The target was a rubrerythrin family protein from Methanosarcina.

Target sequence: MTEQNLINAFGGESQAHMRYLHFGNQAEKEKYYNVARLFRAIAHAEYVHAGDHYRELRHLNGGFVANSMATFGPGDSLKNLKLAIDGETYEIEEMYPAYIEVAKSQGEKRAQRSFEWSYASEKNA

Starting binder sequence: MDPDPDLNAAKRIVLIQFYKLLQSNTPGSDPENDKILAEIVSRFEALLRRLQRRRRRRRRRRR

The predicted pose of the binder on its target:
């Protein structure tokens, strides 16, 4: 189950990367260049995070299903900022607490520690 | 081990700061607001570079 959570996180971070690139393009169309710059910086962070999950999964071979919530309904930059805030809030309030509970129940101490570090960081925001 | 504890918090905070400023002001209507936004994103980018350097160091130590 924790391995599937890593696969899902890889999928989620990969799709977030693409979503933030689209948000950046929209902000640029609106001539909100600092907003575009922010979205593109966050997109790069998601790219790096997806790579981290991928490396933890390098022992796998073949195709796997990644299950992750996709967020749609893009609009102007004000709406897109709200969508981004909601997505980050979901990670803090729903995703990491659930992954920590699963890792605990499976005795996956390294995964539990990794999720707990990420969760503590987000909660202190 | 040194996880990256500040990144997810920093993302949400910066997004909220931009959301509030955009709600109140159109970008380009007040040069001081544009300067504030540029400084915020510059600090966020610097944080990302610092965290990526720390991640590279951790990987080299695990060799």
């Amino acid at each position: 189950m924790t391995e599937q959570n890593l696969i899902n996180a890889f999928g989620g971070e990969s799709q977030a990367h693409m979503r933030y690139l689209h948000f950046g393009n929209q902000a640029e169309k609106e001539k909100y260049y600092n907003v575009a710059r922010l979205f593109r910086a966050i997109a790069h962070a998601e790219y790096v995070h997806a790579g981290d999950h991928y490396r933890e999964l390098r022992h796998l071979n073949g195709g796997f299903v990644a299950n992750s919530m996709a967020t749609f309904g893009p609009g102007d930059s004000l709406k897109n900022l709200k969508l981004a805030i909601d997505g980050e809030t979901y990670e803090i309030e729903e995703m990491y607490p659930a992954y920590i509970e699963v890792a605990k129940s499976q005795g996956e101490k390294r995964a539990q520690r990794s999720f707990e570090w990420s969760y503590a960081s987000e909660k202190n925001a | 081990m040194d996880p990256d504890p500040d990144l997810n918090a920093a993302k949400r905070i910066v997004l909220i700061q931009f959301y509030k400023l955009l709600q109140s002001n159109t970008p380009g209507s007040d040069p001081e607001n544009d300067k504030i936004l540029a400084e915020i994103v510059s600090r966020f980018e610097a944080l990302l570079r610092r965290l990526q350097r720390r991640r590279r160091r951790r990987r080299r130590r695990r060799r």

All structures and outcomes described here were computed rather than measured, with the effect of each change inferred from the predicted interface.

The first design combined the binder mutations L15→V and R55→Q, and its predicted binding was weaker than that of the starting sequence. In helix 1, the shorter valine kept target A84 and I85 and met L81, but no longer reached I42. In helix 2, a salt bridge to target D52 became a hydrogen bond. Either loss could have contributed.

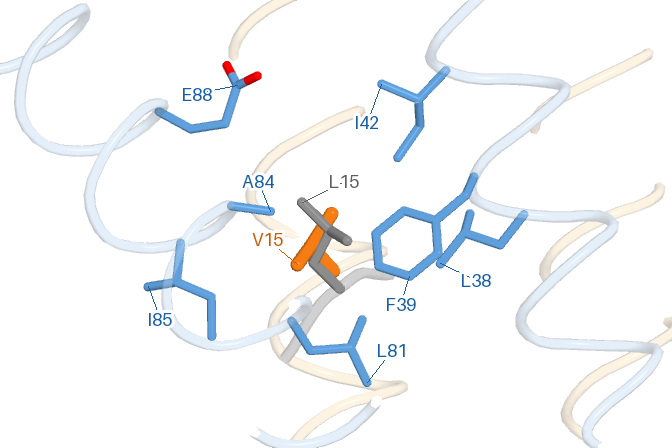
L15→V near target I42, L81, A84 and I85, with the old side chain gray, the new one orange and target residues blue. Throughout, dashed lines are the polar contacts of just the one model drawn; a bond that most other predictions lack is treated as absent in the text.

With I13→L and L22→F, the next design was expected to be a weaker binder than the start. Position 13 made no consistent contact before or after. F22 retained target Y32, L78 and L81 but lost S77, suggesting that a rigid ring fitted this patch less well.

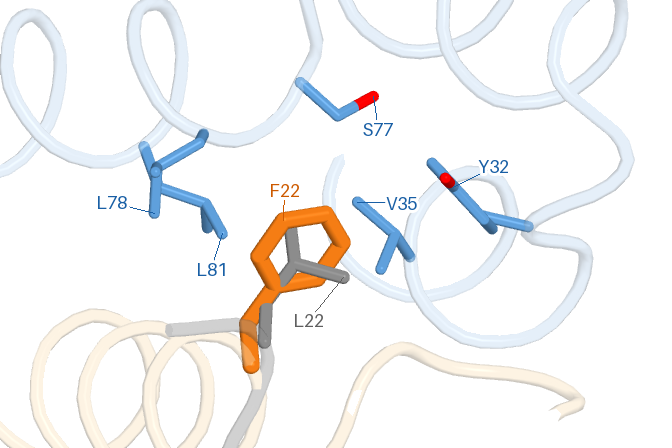
L22→F beside target Y32, S77, L78 and L81.

I16→L and F18→Y together were expected to reduce affinity. Position 16 still lay against target I85, and position 18 against N34, V35, L38 and L81. These unchanged partners offered little explanation, although a hydroxyl may be costly in such largely nonpolar surroundings.

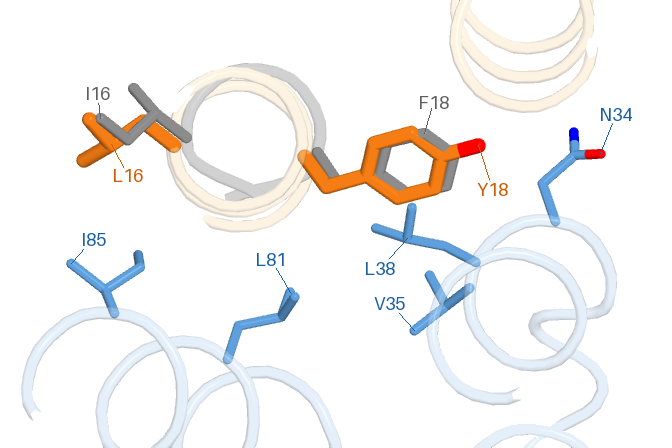
F18→Y and I16→L with target N34, V35, L38, L81 and I85.

Predicted binding was weaker for P5→Q, L37→S and V41→A. Position 5 only grazed the target either way, and S37 stayed beside target N34. A41 kept target R37 but fell short of L38, so the smaller side chain may have left helix 2 less well supported.

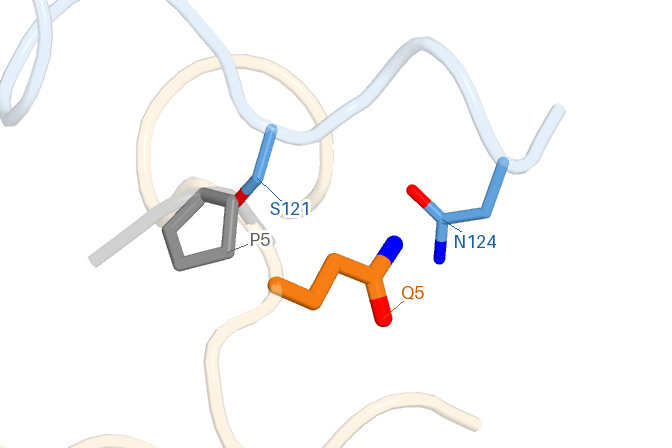
P5→Q near target S121 and N124.

The pairing of L22→Q and F44→Y was predicted to be tolerated, with essentially no change. Q22 still met target Y32, L78 and L81, while Y44 preserved the contacts with L38, A41 and I42. Both sites apparently accepted some polarity, though new contacts from the binder's loop to target K31 and Y32 may have compensated. The starting sequence remained the running best.

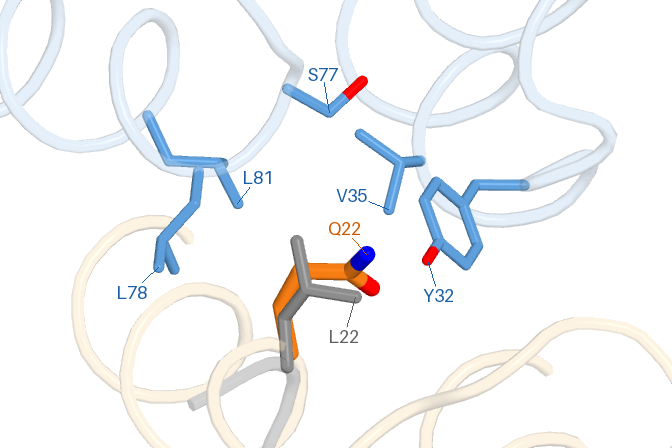
L22→Q among target Y32, V35, L78 and L81.

A design carrying P5→H, L7→Q and E45→W was expected to bind more weakly. H5 touched target A120, and Q7 replaced a nonpolar contact with target H49 by a hydrogen bond. W45 lay against target R40, A41 and H44 but gave up the salt bridge to R37, a loss the added surface may not have repaid.

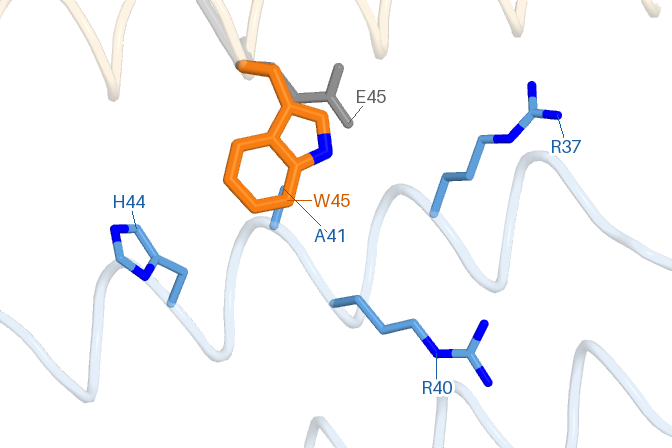
E45→W with target R37, R40, A41 and H44.

K11→L with Q23→D was predicted to be severely damaging, and the binder could not be placed reliably. K11 had rested on target I42 while forming salt bridges with E46 and E88, and Q23 had touched L78. Putting leucine between acidic residues was a plausible cause, although the new aspartate could also have mattered.

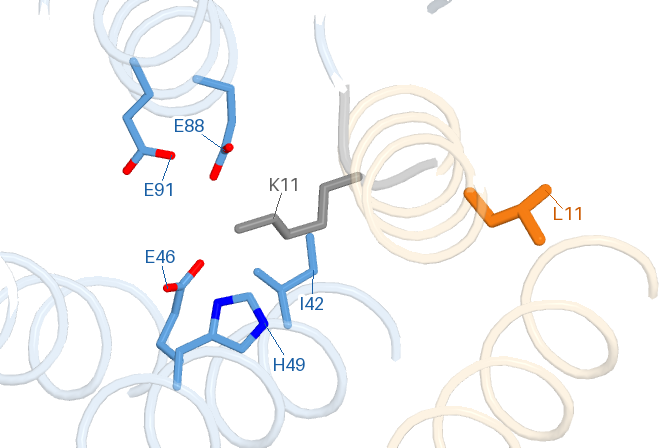
K11→L, overlaid on the earlier pose, near target I42, E46 and E88.

Next came D6→E, L22→I and E45→F, which were expected to lower affinity. Position 6 lost a backbone hydrogen bond to target S121, and I22 met V35 and L78 in place of leucine's broader patch. F45 touched target A41 but, like tryptophan, could not pair with R37, again suggesting that the acid was useful.

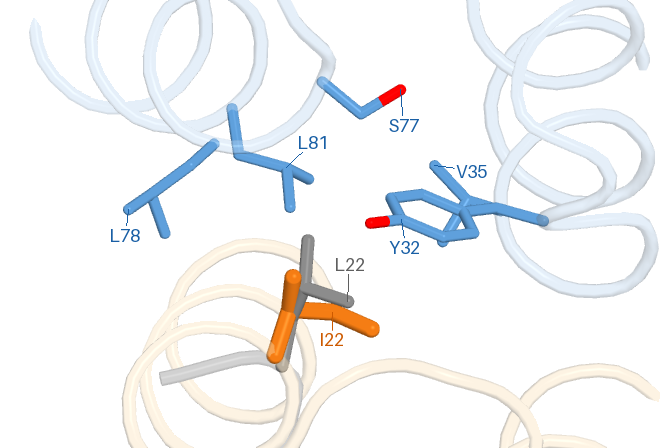
L22→I beside target Y32, V35, L78 and L81.

Predicted binding was much weaker after P3→A, Y19→I and P27→L, and no dependable complex emerged. P3 had made no stable contact, and P27, in the loop between the helices, had touched target Y32. Y19 had spread across target L78, L81, K82 and I85, making the loss of its broad ring the likeliest explanation, though it was not tested alone.

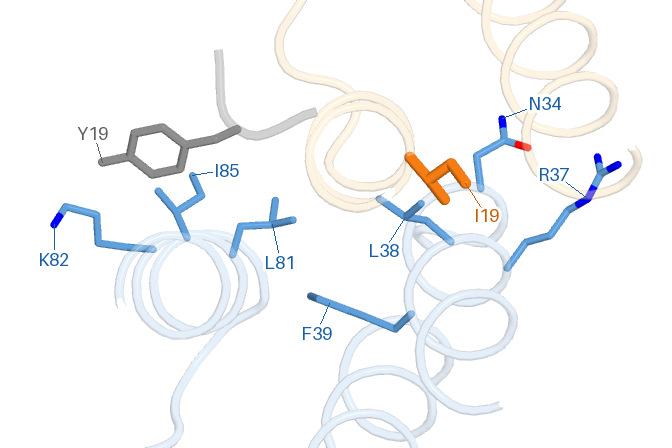
Y19→I, overlaid on the earlier pose, near target L81, K82 and I85.

Q23→Y and F44→W were expected to reduce affinity sharply. Y23 still touched target L78, whereas W44 kept A41 and I42 but lost L38, and binder L48 parted from target A41. Since tyrosine had been accommodated at position 44, the larger indole may have crowded helix 2.

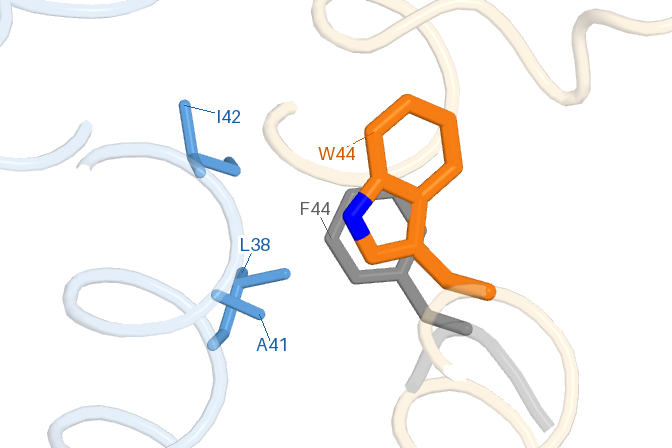
F44→W against target L38, A41 and I42.

The combination of N8→E, A9→L and L22→I was predicted to be advantageous. The binder shifted, bringing its R59 into a salt bridge with target D52. The mutated residues themselves explained little: E8 sat near the similarly charged target E88, L9 merely brushed M95, and I22 rested on V35. Because L22→I had also appeared in a design predicted to be weaker, the gain could not be assigned to it. All three mutations were carried forward in the new running best.

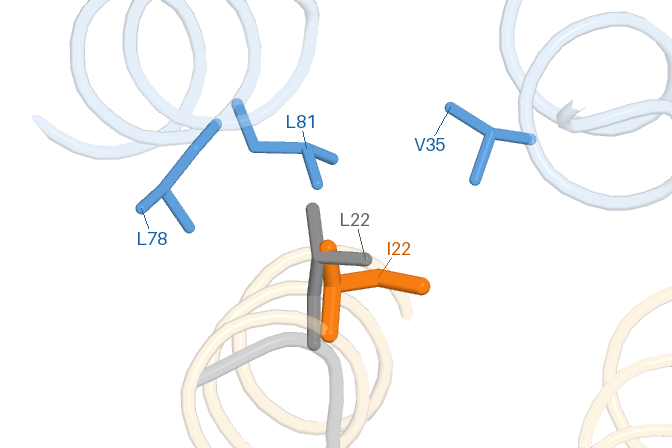
L22→I near target V35, L78 and L81, with the old binder overlaid on the new pose.

On this background, D2→S, I36→R and L37→S gave weaker predicted binding. S2 lost the aspartate's contact with target M1, position 36 stayed clear of the target, and S37 remained by target N34. The binder also moved, and no single cause stood out.

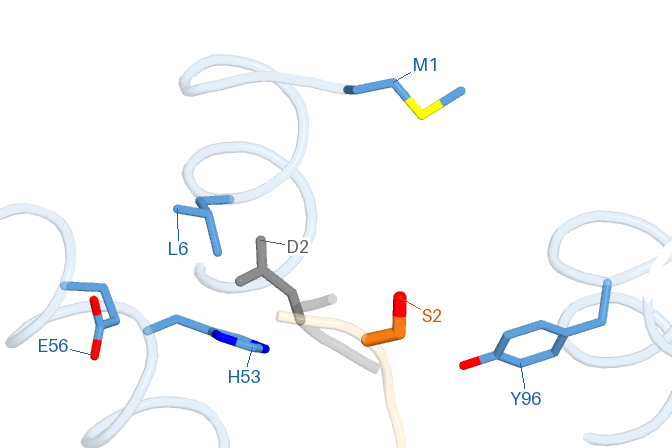
D2→S with target M1, H53 and E56.

The design with I22→Y, R50→V and R55→K was expected to be a weaker binder than the running best. Y22 exchanged target V35 for Y32, S77, L78 and L81, while V50 lost a marginal contact with A125. K55 kept the salt bridge to target D52, but binder R59 lost its own as the pose changed. Wider contact at position 22 was thus not enough.

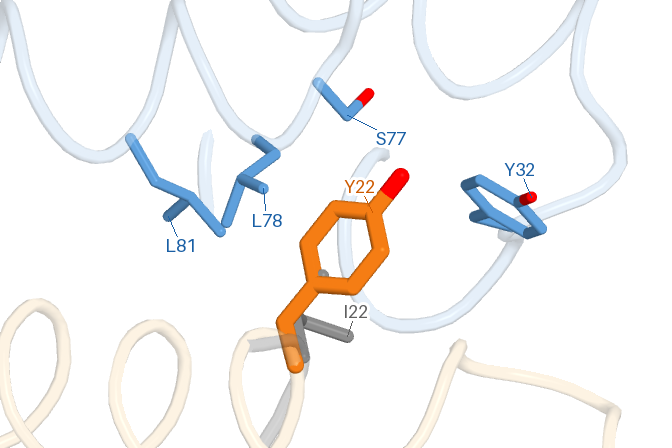
I22→Y near target Y32, S77, L78 and L81, with the old binder overlaid on the new pose.

I13→T, Q17→R and N33→D were predicted to be damaging. I13 had lain against target Y119 and Q17 had skimmed it, but neither replacement held a contact in the shifted pose. Position 33 remained outside the interface. Removing nonpolar cover from the target tyrosine may have contributed.

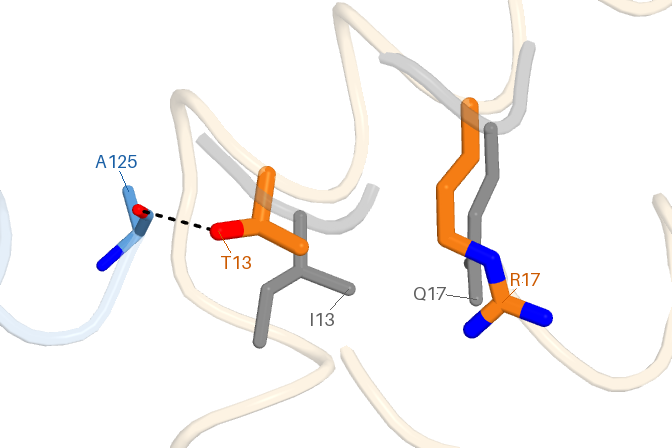
I13→T and Q17→R with target A125, the old binder overlaid on the new pose.

Two loop mutations, T26→L and G28→P, were expected to enhance affinity. T26 had rested on target Y32, whereas L26 only brushed Y32 and L78, and P28 made a faint new contact with Y32. As the binder repositioned, its I22 gained target Y32 and its P5 gained Y99. Proline restricts the backbone, so a stiffer loop may have favored this arrangement, although the mutations were not separated. Both were retained in the running best.

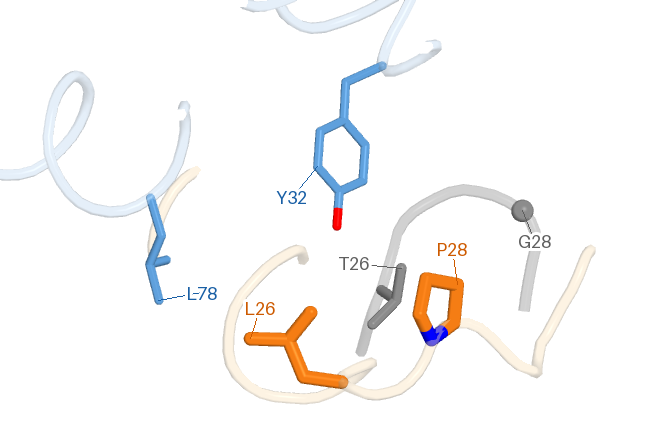
T26→L and G28→P near target Y32 and L78, with the old binder overlaid on the new pose.

Against that design, predicted binding was weaker with I16→K, L51→Y and Q52→L. Positions 16 and 52 kept target I85 and V48, respectively, and the previously uninvolved position 51 gained a hydrogen bond to target H49. However, binder L7 lost its contact with that histidine, perhaps displaced by the tyrosine, and K16 brought charge to a nonpolar site.

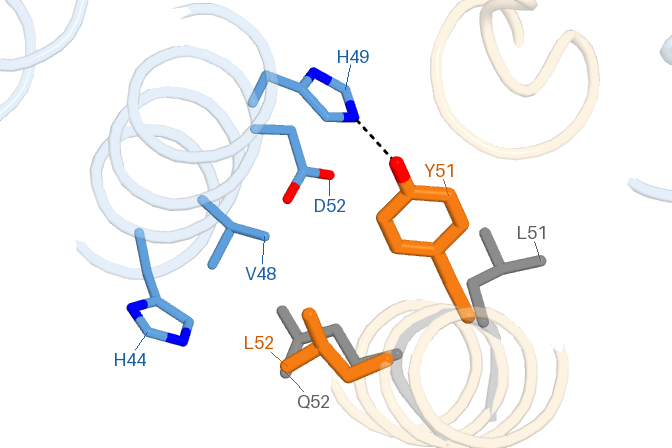
Q52→L and L51→Y near target V48 and H49, with the old binder overlaid on the new pose.

When I16→K was paired with F18→M, the design was expected to be a far weaker binder. K16 left target I85 for Y96, and M18 kept L38 and L81 and gained F39 but lost N34 and V35. The binder shifted, breaking the hydrogen bond from its R12 to target T89. The larger penalty than in the preceding design suggested that the ring at position 18 mattered.

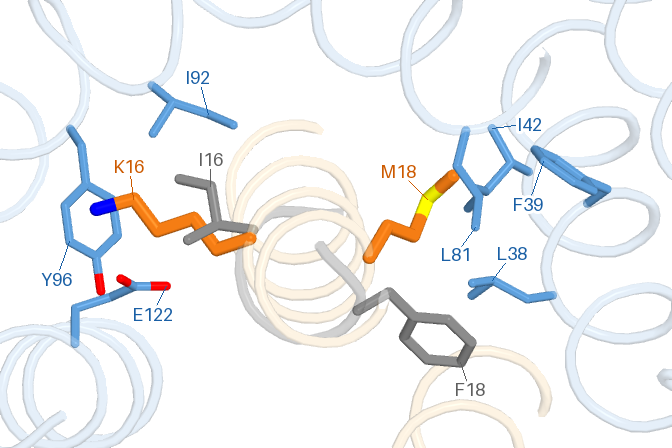
F18→M and I16→K near target L38, F39, L81 and Y96, with the old binder overlaid on the new pose.

P5→Q and V41→A were predicted to be strongly damaging. The pose changed, Q5 lost the proline's contact with target Y99, and A41 again failed to reach target L38. The pair had cost less in the starting sequence, alongside L37→S, possibly because P5 had not then engaged Y99.

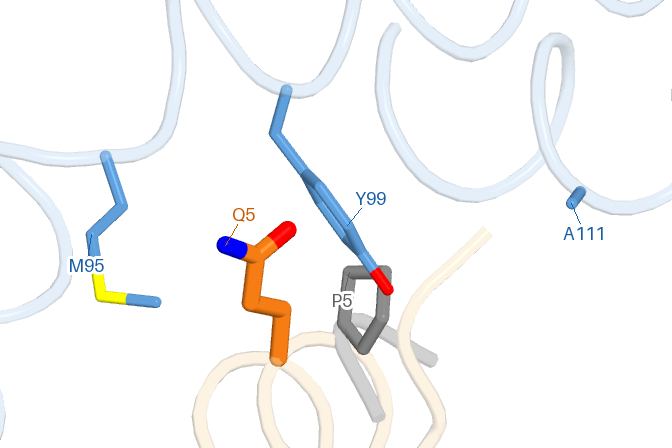
P5→Q with target M95, Y99 and A111.

The best design overall carried N8→E, A9→L, L22→I, T26→L and G28→P. Its interface was predicted with confidence, and its expected binding was stronger than that of the start.

Final binder sequence: MDPDPDLELAKRIVLIQFYKLIQSNLPPSDPENDKILAEIVSRFEALLRRLQRRRRRRRRRRR

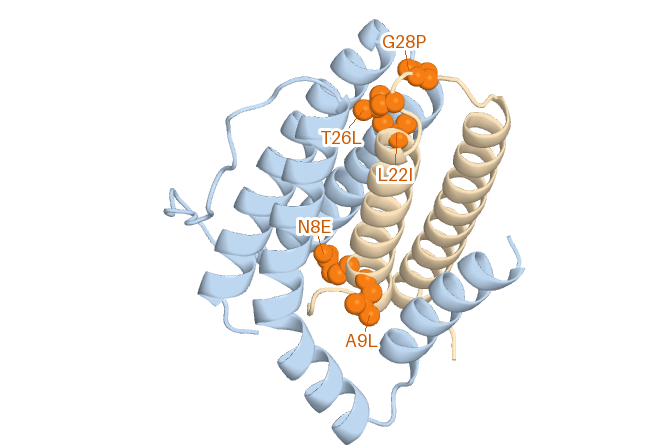
The final complex, with the target pale blue, the binder pale orange and side chains differing from the start as orange spheres.

Although every design changed several residues at once, the predictions favored a largely nonpolar face on binder helix 1: L15 reaching target I42, I16 against I85, and aromatic F18 and Y19 covering the surface around L38, L81 and I85. Binder position 22 accepted leucine, isoleucine or glutamine, while designs with a ring there fared worse. On helix 2, the predictions favored V41 and a single aromatic ring at 44, both meeting target L38.

Around this core, the predictions favored complementary charges: binder K11 with target E46 and E88, binder E45 with target R37, and binder R55 and R59 with target D52. The best design also had P5 against target Y99, and L26 and P28 in its loop. The changes to avoid, judging from the designs that contained them, were shrinking positions 15, 19 or 41, removing the ring at 18, placing lysine at 16 or tryptophan at 44, and trading the salt bridges at 11 or 45 for hydrophobic bulk.